The target is cysteine dioxygenase from Bacillaceae.

Target sequence: MKLIESIKRIFDNIPSYEDVHLVQAVQDLNLTIEDISEYVVEPKELEYGRKVMYKSKDVEVIVVHLPSMAKTLIHDHGVSSGCILIVEGHVLNVLYQLKDKEPCPIYNQAQGFAKNDFFLVKKDTIHMMYNPSTSPTITFHVYSPPLKGGTVYHPPAK

Starting minibinder sequence: MFLFFDGEQIEITEEVEEFLQKMSEDDLLILLAVLSFQLREAGSDPEKRQGTAQEILDQFIKKNR

A model of the two together, with the target as the first chain:
Amino acid sequence: MKLIESIKRIFDNIPSYEDVHLVQAVQDLNLTIEDISEYVVEPKELEYGRKVMYKSKDVEVIVVHLPSMAKTLIHDHGVSSGCILIVEGHVLNVLYQLKDKEPCPIYNQAQGFAKNDFFLVKKDTIHMMYNPSTSPTITFHVYSPPLKGGTVYHPPAK
Amino acid sequence: MFLFFDGEQIEITEEVEEFLQKMSEDDLLILLAVLSFQLREAGSDPEKRQGTAQEILDQFIKKNR
């Protein structure tokens, strides 16, 4: 079965794009690393690889490759919410919050996830994904609506 | 020399200690979370825990030097 056809069939026909339905749709795909291996790309300009697998007017599906000890930028997701599945490896999801009068977000907490775990991001979530292990991590992301805008945050210089 | 972490001692070098002293509070909190996560996976064997901690510290320093 072609994965793109399954993605289109499932995500074009969910009742709404709220978190509970995104999670159920991702679970219904029953993904394996073999299913998405051709979308795993090597990092180029950033510490991680990123490839859009599918995009419609309602959803955007992205595969991320975090090599050992790689991290994303600290960012939010604009108006989008998302579901992130760990297909291979481990993720430390580091959450940040803005405080009144602070120019940059500060550390709030970190959450650990392993293969077959998932987590959600809300439109106000500021986070960074970190691969805390010595092995590669592959994640499968579904955002709704498709990613448009969003802010990248830079920590203060040491 | 030793780093005290989660009720146990992790052997570290002087180079590692000097690097840790220069880290920001946010980076230290991230490192502690990484150590906590990976040491739980390593189990209770002291040799495995020391080896896991050493590898994490070495990679973290190498990447942030």
């Amino acid at each position: 079965m072609k994965l793109i056809e399954s993605i289109k069939r499932i995500f074009d026909n969910i009742p709404s794009y709220e978190d509970v339905h995104l999670v159920q749709a991702v679970q219904d795909l029953n993904l394996t690393i073999e299913d998405i291996s051709e979308y795993v790309v090597e990092p180029k300009e950033l510490e991680y690889g990123r490839k859009v697998m599918y995009k419609s007017k309602d959803v955007e599906v992205i595969v991320v490759h975090l090599p050992s000890m790689a991290k994303t930028l600290i960012h939010d997701h604009g108006v989008s919410s998302g579901c992130i599945l760990i297909v291979e490896g481990h993720v430390l999801n580091v959450l940040y919050q803005l405080k009144d009068k602070e120019p940059c977000p500060i550390y709030n907490q970190a959450q650990g996830f392993a293969k077959n775990d998932f987590f959600l991001v809300k439109k106000d979530t500021i986070h960074m994904m970190y691969n805390p292990s010595t092995s590669p991590t592959i994640t499968f992301h579904v955002y709704s609506p498709p990613l448009k805008g969003g802010t990248v945050y830079h920590p203060p210089a040491k | 020399m030793f780093l005290f972490f989660d009720g146990e001692q992790i052997e570290i070098t002087e180079e590692v200690e000097e690097f840790l002293q220069k880290m920001s509070e946010d980076d230290l909190l991230i490192l502690l979370a990484v150590l906590s996560f990976q040491l739980r996976e390593a189990g209770s064997d002291p040799e495995k825990r020391q080896g896991t901690a050493q590898e994490i510290l070495d990679q973290f320093i190498k990447k942030n030097r």

All structures and binding effects described here are predicted by computation, and none has been measured.

The first mutant changes binder K to M at position 22, in helix 1, and E to I at position 55, in helix 3. Neither old residue has assignable contacts, because the starting design cannot be placed reliably on the target. Predicted affinity is essentially unchanged. Trading these charges for hydrophobic side chains leaves the placement uncertain, and the starting design is retained.

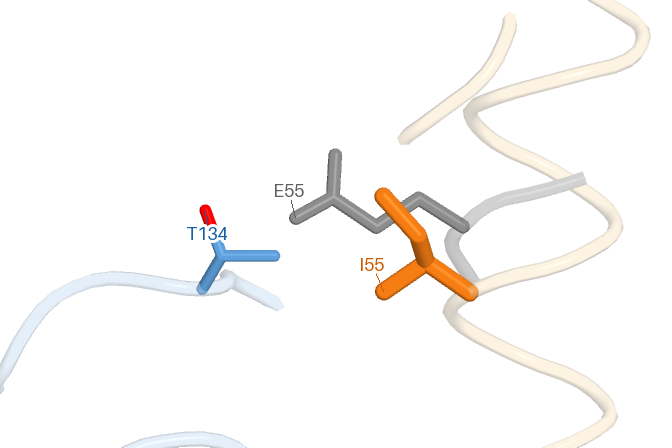
E to I at binder position 55 near target T134, with the old side chain gray, the new one orange and the target blue. Throughout, dashed lines are the polar contacts of just the one model drawn; only those that persist from model to model count as bonds in the text.

Next comes Q to M at position 59, in helix 3, where the glutamine has no dependable partner. The mutant performs on a par with the starting design in silico. Methionine rests against target loop residues M69 and T134, but this apparently adds too little, and it is not kept.

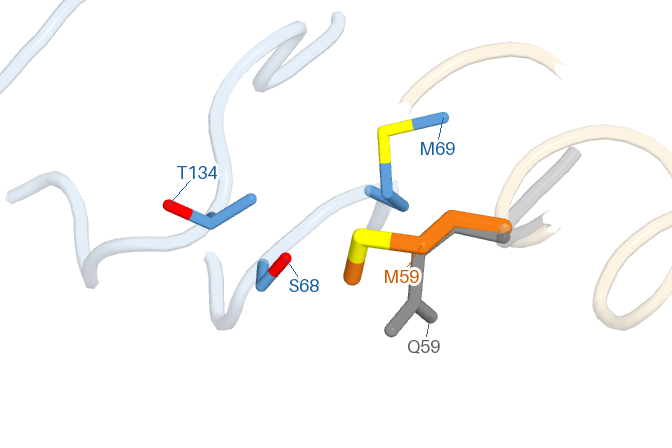
Q to M at position 59, with target S68, M69 and T134.

Another mutant pairs M to V at position 23, in the loop after helix 1, with F to Q at position 37, in helix 2. The contacts of both old residues are uncertain. The pair is expected to reduce affinity and is dropped. Losing an aromatic surface may matter, but with the mutant also poorly placed, no contact explains the result.

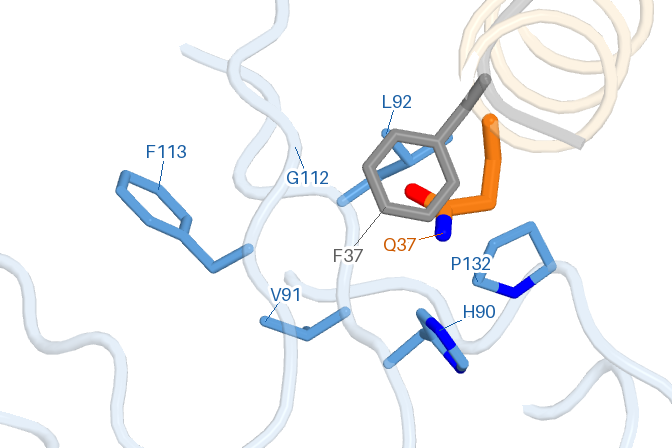
F to Q at position 37, with target H90, L92, G112 and P132.

Two helix 2 residues with no established contacts change together: L to Q at position 29 and E to R at position 41. This mutant outperforms the starting design in silico and becomes the best design so far. The binder now has a defined position, with Q29 against target Y107 and R41 against target H90, both strand residues. Long polar side chains can lie along a ring while keeping their tips in water, which may suit these sites, though either substitution could be responsible.

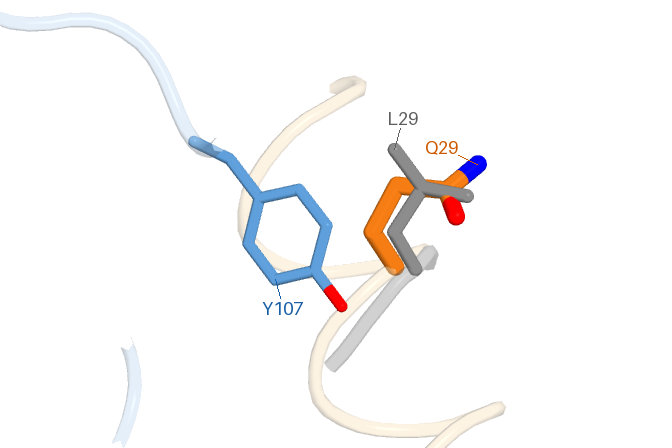
L to Q at position 29, with target Y107.

From this design, helix 2 receives F to L at position 37 and R to F at position 41. F37 lies against target H90, L92, G112 and P132, and R41 also meets H90. A large reduction in affinity is expected, and the mutant is discarded. The binder no longer settles in a reliable position. Leucine may cover the patch less well than a flat ring, or phenylalanine may be a poor stand-in for arginine.

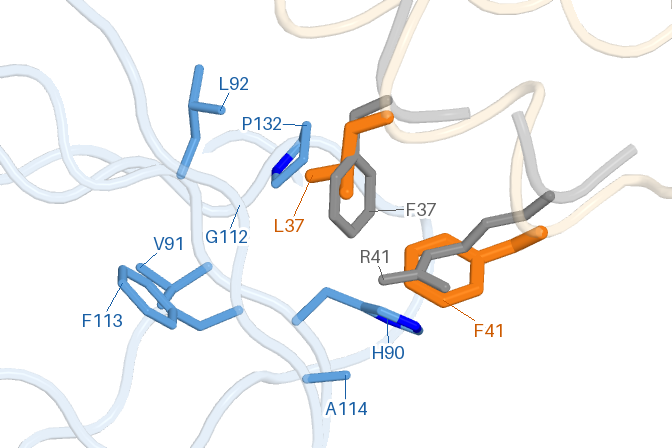
F to L at position 37 and R to F at position 41, with target H90, L92, G112 and P132.

The next mutant combines S to G at position 24, Q to T at position 59 and K to M at position 63. Loop residue S24 has no lasting target contact. In helix 3, Q59 grazes target M69 and T134, while K63 leans on M69 and hydrogen-bonds to its backbone. In silico, the mutant underperforms by a wide margin and is set aside. Its placement becomes uncertain. Methionine cannot donate lysine's hydrogen bond, a plausible cause, although glycine could also loosen the loop and threonine is less suited to a helix.

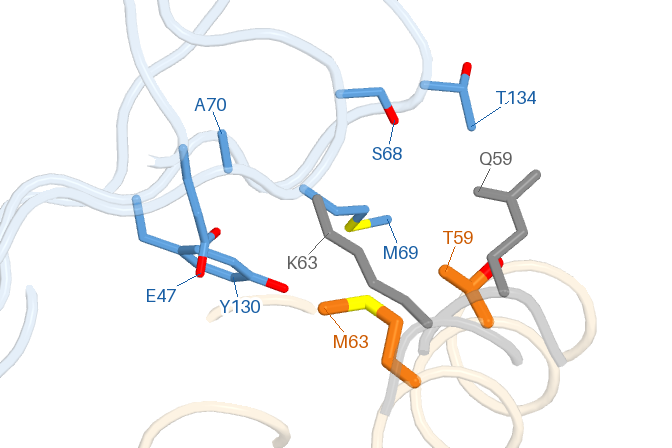
K to M at position 63 and Q to T at position 59, with target E47, S68, M69 and T134.

A to T at position 33, in helix 2, is tried with Q to R at position 59. A33 brushes target L92, Y107 and A110, and Q59 lightly touches M69 and T134. Together they are expected to reduce affinity sharply, so neither is kept. Again no dependable arrangement emerges. A branched threonine may crowd the space that alanine fits, but its effect cannot be separated from the arginine's.

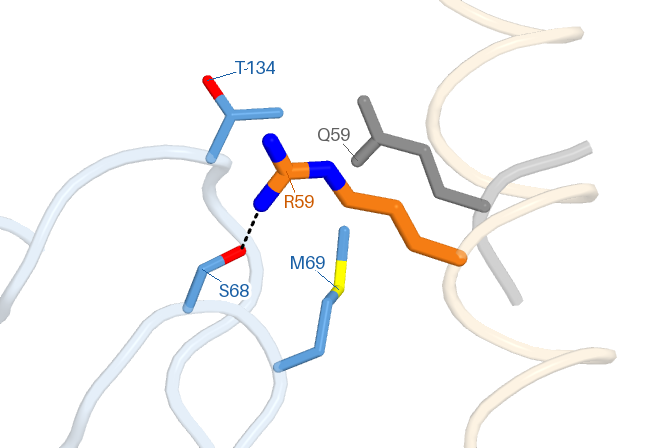
Q to R at position 59, with target S68, M69 and T134.

A single substitution follows, F to Y at position 37, where the ring covers target H90, L92, G112 and P132. It is expected to enhance affinity and is carried forward. Tyrosine keeps those contacts and adds a hydrogen bond to H90. The likely lesson is that a hydroxyl can reach a polar neighbor without disturbing a ring that already fits.

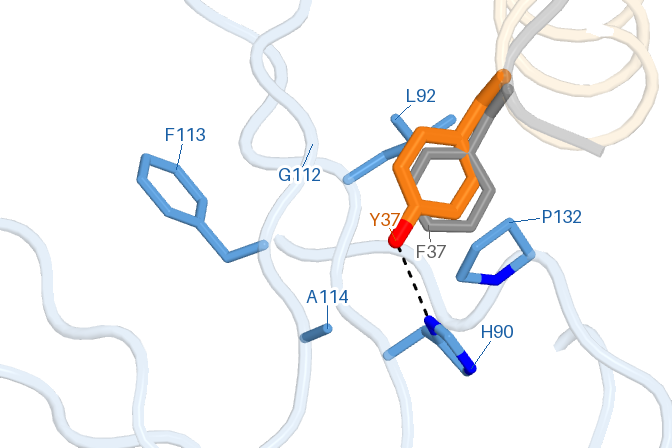
F to Y at position 37, with target H90, L92, G112 and P132.

One step along helix 2 comes Q to R at position 38. The glutamine hydrogen-bonds to the backbone of target P132. Expected affinity stays about level, and the best design so far stands. Arginine preserves the bond and adds packing on P132, while target M69 gains binder Q59 as a contact and loses K63. These changes may roughly cancel.

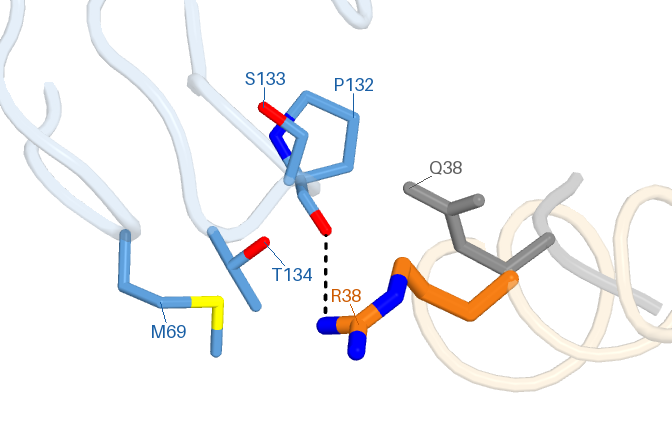
Q to R at position 38, with target M69, P132, S133 and T134.

Near the start of helix 2, the next mutant carries D to Y at position 26. The aspartate only skims target Y107. This mutant far outperforms the best design so far in silico and replaces it. The tyrosine nestles among target I74, Y96, C104, P105, P155 and P156 and hydrogen-bonds to the P105 backbone. The backbones of binder Q21 and M23 also bond to target K158, although I30 leaves target Y107 and R41 leaves H90. Filling a largely nonpolar, proline-rich site probably drives the gain here.

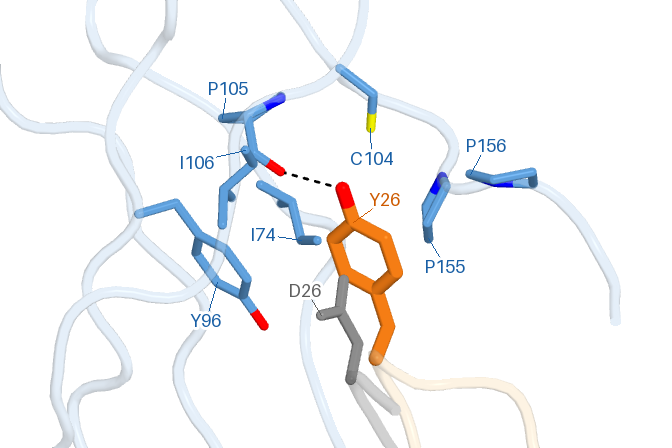
D to Y at position 26, with target I74, Y96, C104, P105, P155 and P156.

The following mutant has I to V at position 30, Q to N at position 38 and Q to R at position 59. In helix 2, I30 sits on target M128 and Y130 and Q38 bonds to the P132 backbone, while Q59 in helix 3 grazes M69 and T134. The combination is expected to enhance affinity, and all three are adopted. V30 and N38 keep their predecessors' contacts, and R59 packs on T134. Binder R41 regains target H90, and I56 and F60 reach M69, though Y26 loses I74. Shorter side chains may let the helices seat more closely, but no single substitution can be credited. Arginine at 59 is evidently tolerable, which casts more suspicion on the earlier threonine at 33.

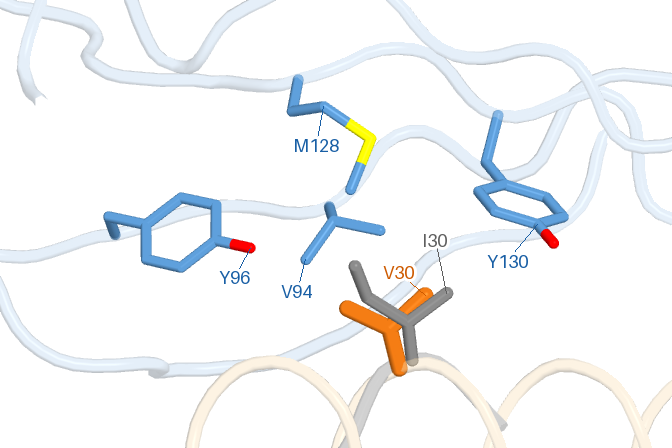
I to V at position 30, with target V94, Y96, M128 and Y130.

Leucine then enters helix 2 twice, as Y to L at position 26 and N to L at position 38. Y26 contacts target Y96, C104, P105, P155 and P156, and the two old residues hydrogen-bond to the backbones of P105 and P132, respectively. The mutant underperforms in silico and is not kept. L26 lies on target I106, Y107 and P155, and L38 on P132. Binder V30 and R59 pick up target V94 and M69, respectively, while I56 loses M69. Leucine side chains make neither hydrogen bond, which may explain the decline.

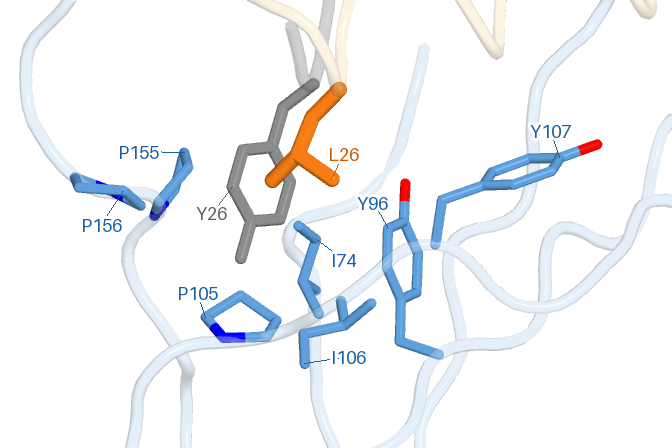
Y to L at position 26, with target Y96, P105, I106, Y107, P155 and P156.

Y to D at position 26 is next paired with Q to E at position 29. Y26 occupies the site around target P105, and Q29 rests on Y107. Little change in affinity is expected, and the best design so far remains. D26 packs on target I106 and Y107 and hydrogen-bonds to the Y107 backbone, E29 stays on Y107, and binder V30 gains V94 and Y107. Given tyrosine's earlier effect, this is surprising. In this altered background, the substitute hydrogen bond, which leucine could not offer, may compensate together with the extra packing.

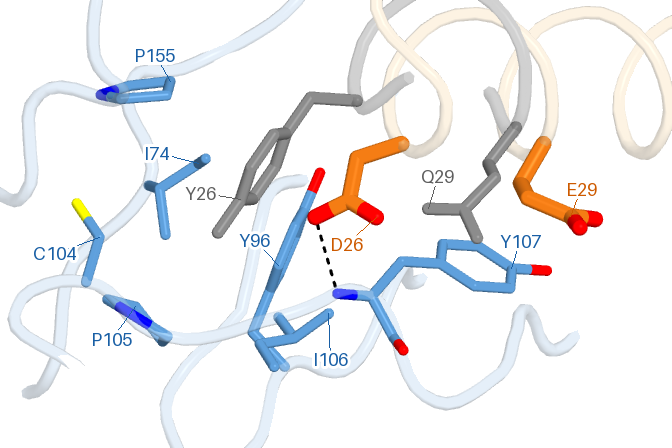
Y to D at position 26 and Q to E at position 29, with target Y96, P105, I106 and Y107.

In helix 1, K to S at position 22 replaces a lysine that just reaches target K158. The mutant neither outperforms nor underperforms in silico and is left behind. Serine makes the same faint contact, suggesting that this side chain contributes little.

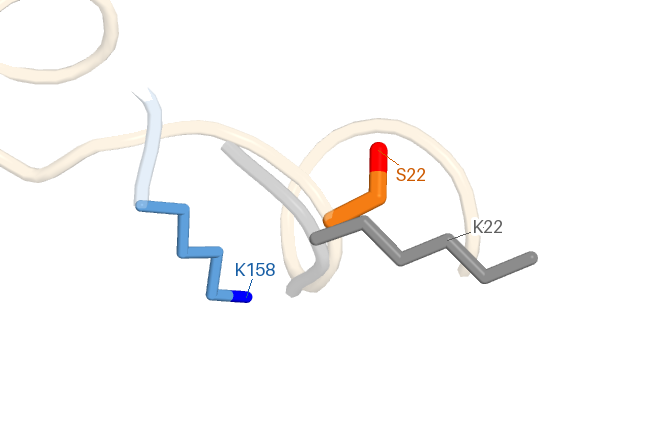
K to S at position 22, with target K158.

Another mutant makes M to T at position 23, S to D at position 24 and R to Q at position 59. In the binder loop, M23 grazes target K158 and S24 packs on it, while R59 in helix 3 rests on T134. Affinity is expected to fall, so the mutant is dropped. T23 and D24 have no steady contact, and Q59 only brushes target S68, M69 and T134. Binder Q21 loses its bond to K158, Y26 trades P156 for I74, and R41 leaves H90. A new salt bridge from binder D27 to target K71 apparently cannot offset the looser hold at both ends of the interface.

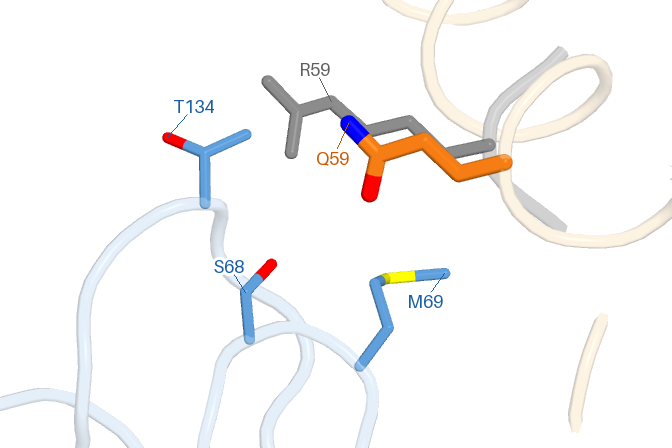
R to Q at position 59, with target S68, M69 and T134.

V to A at position 34, in helix 2, is combined with E to K at position 55, in helix 3. V34 packs on target M69, L92, Y130 and P132, and E55 is only in slight contact with T134. The mutant outperforms the best design so far in silico and is kept. A34 retains just Y130 and P132, but K55 packs on T134, binder Y26 regains target I74, and R59 reaches M69. A small, helix-favoring alanine may allow a closer fit, or lysine's long chain may suit T134; their shares are unknown.

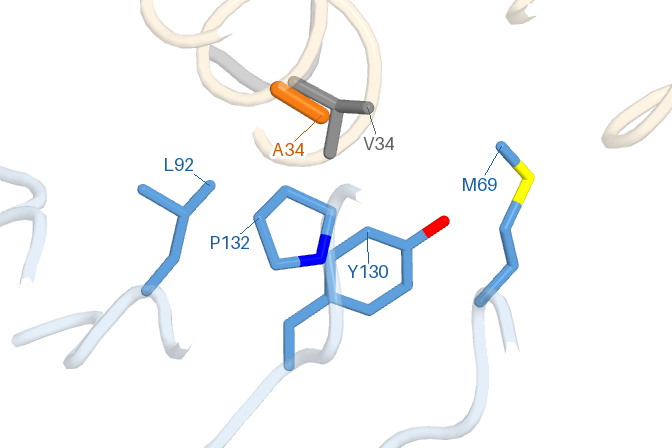
V to A at position 34, with target M69, L92, Y130 and P132.

This mutant is the best overall, with a confidently modelled interface and a predicted affinity far above that of the starting design.

Final sequence: MFLFFDGEQIEITEEVEEFLQKMSEYDLQVLLAALSYNLRRAGSDPEKRQGTAQKILDRFIKKNR

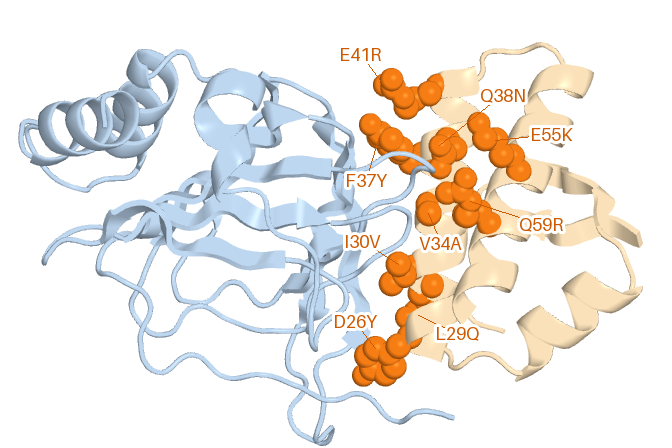
The whole final complex, with the target pale blue, the binder pale orange and side chains that differ from the start as orange spheres.

Against this target, the predictions favor a binder whose helix 2 carries most of the interface. The clearest preferences are tyrosine at 37, covering target L92, G112 and P132 while bonding to H90, and tyrosine at 26, filling the site around P105. Aspartate at 26 with glutamate at 29 is a comparable alternative in one background. Compact residues at 30, 33 and 34 appear to suit the middle of the helix, with a hydrogen-bond donor at 38 for the P132 backbone and long polar side chains at 29 and 41 for target Y107 and H90. These preferences rest mostly on combined substitutions.

On helix 3, the predictions favor long basic side chains at 55, 59 and 63. K55 lies on target T134, R59 hydrogen-bonds to S68 and the T134 backbone, and K63 forms a salt bridge with E47, while hydrophobic I56 and F60 cover M69. At the other end, binder M23 and S24 hold target K158, and D27 pairs with K71.

The predictions disfavor combinations that remove the ring at 37, enlarge A33, disturb the loop at 23 and 24, or put purely hydrophobic side chains in place of the polar groups at 26, 38, 41 and 63.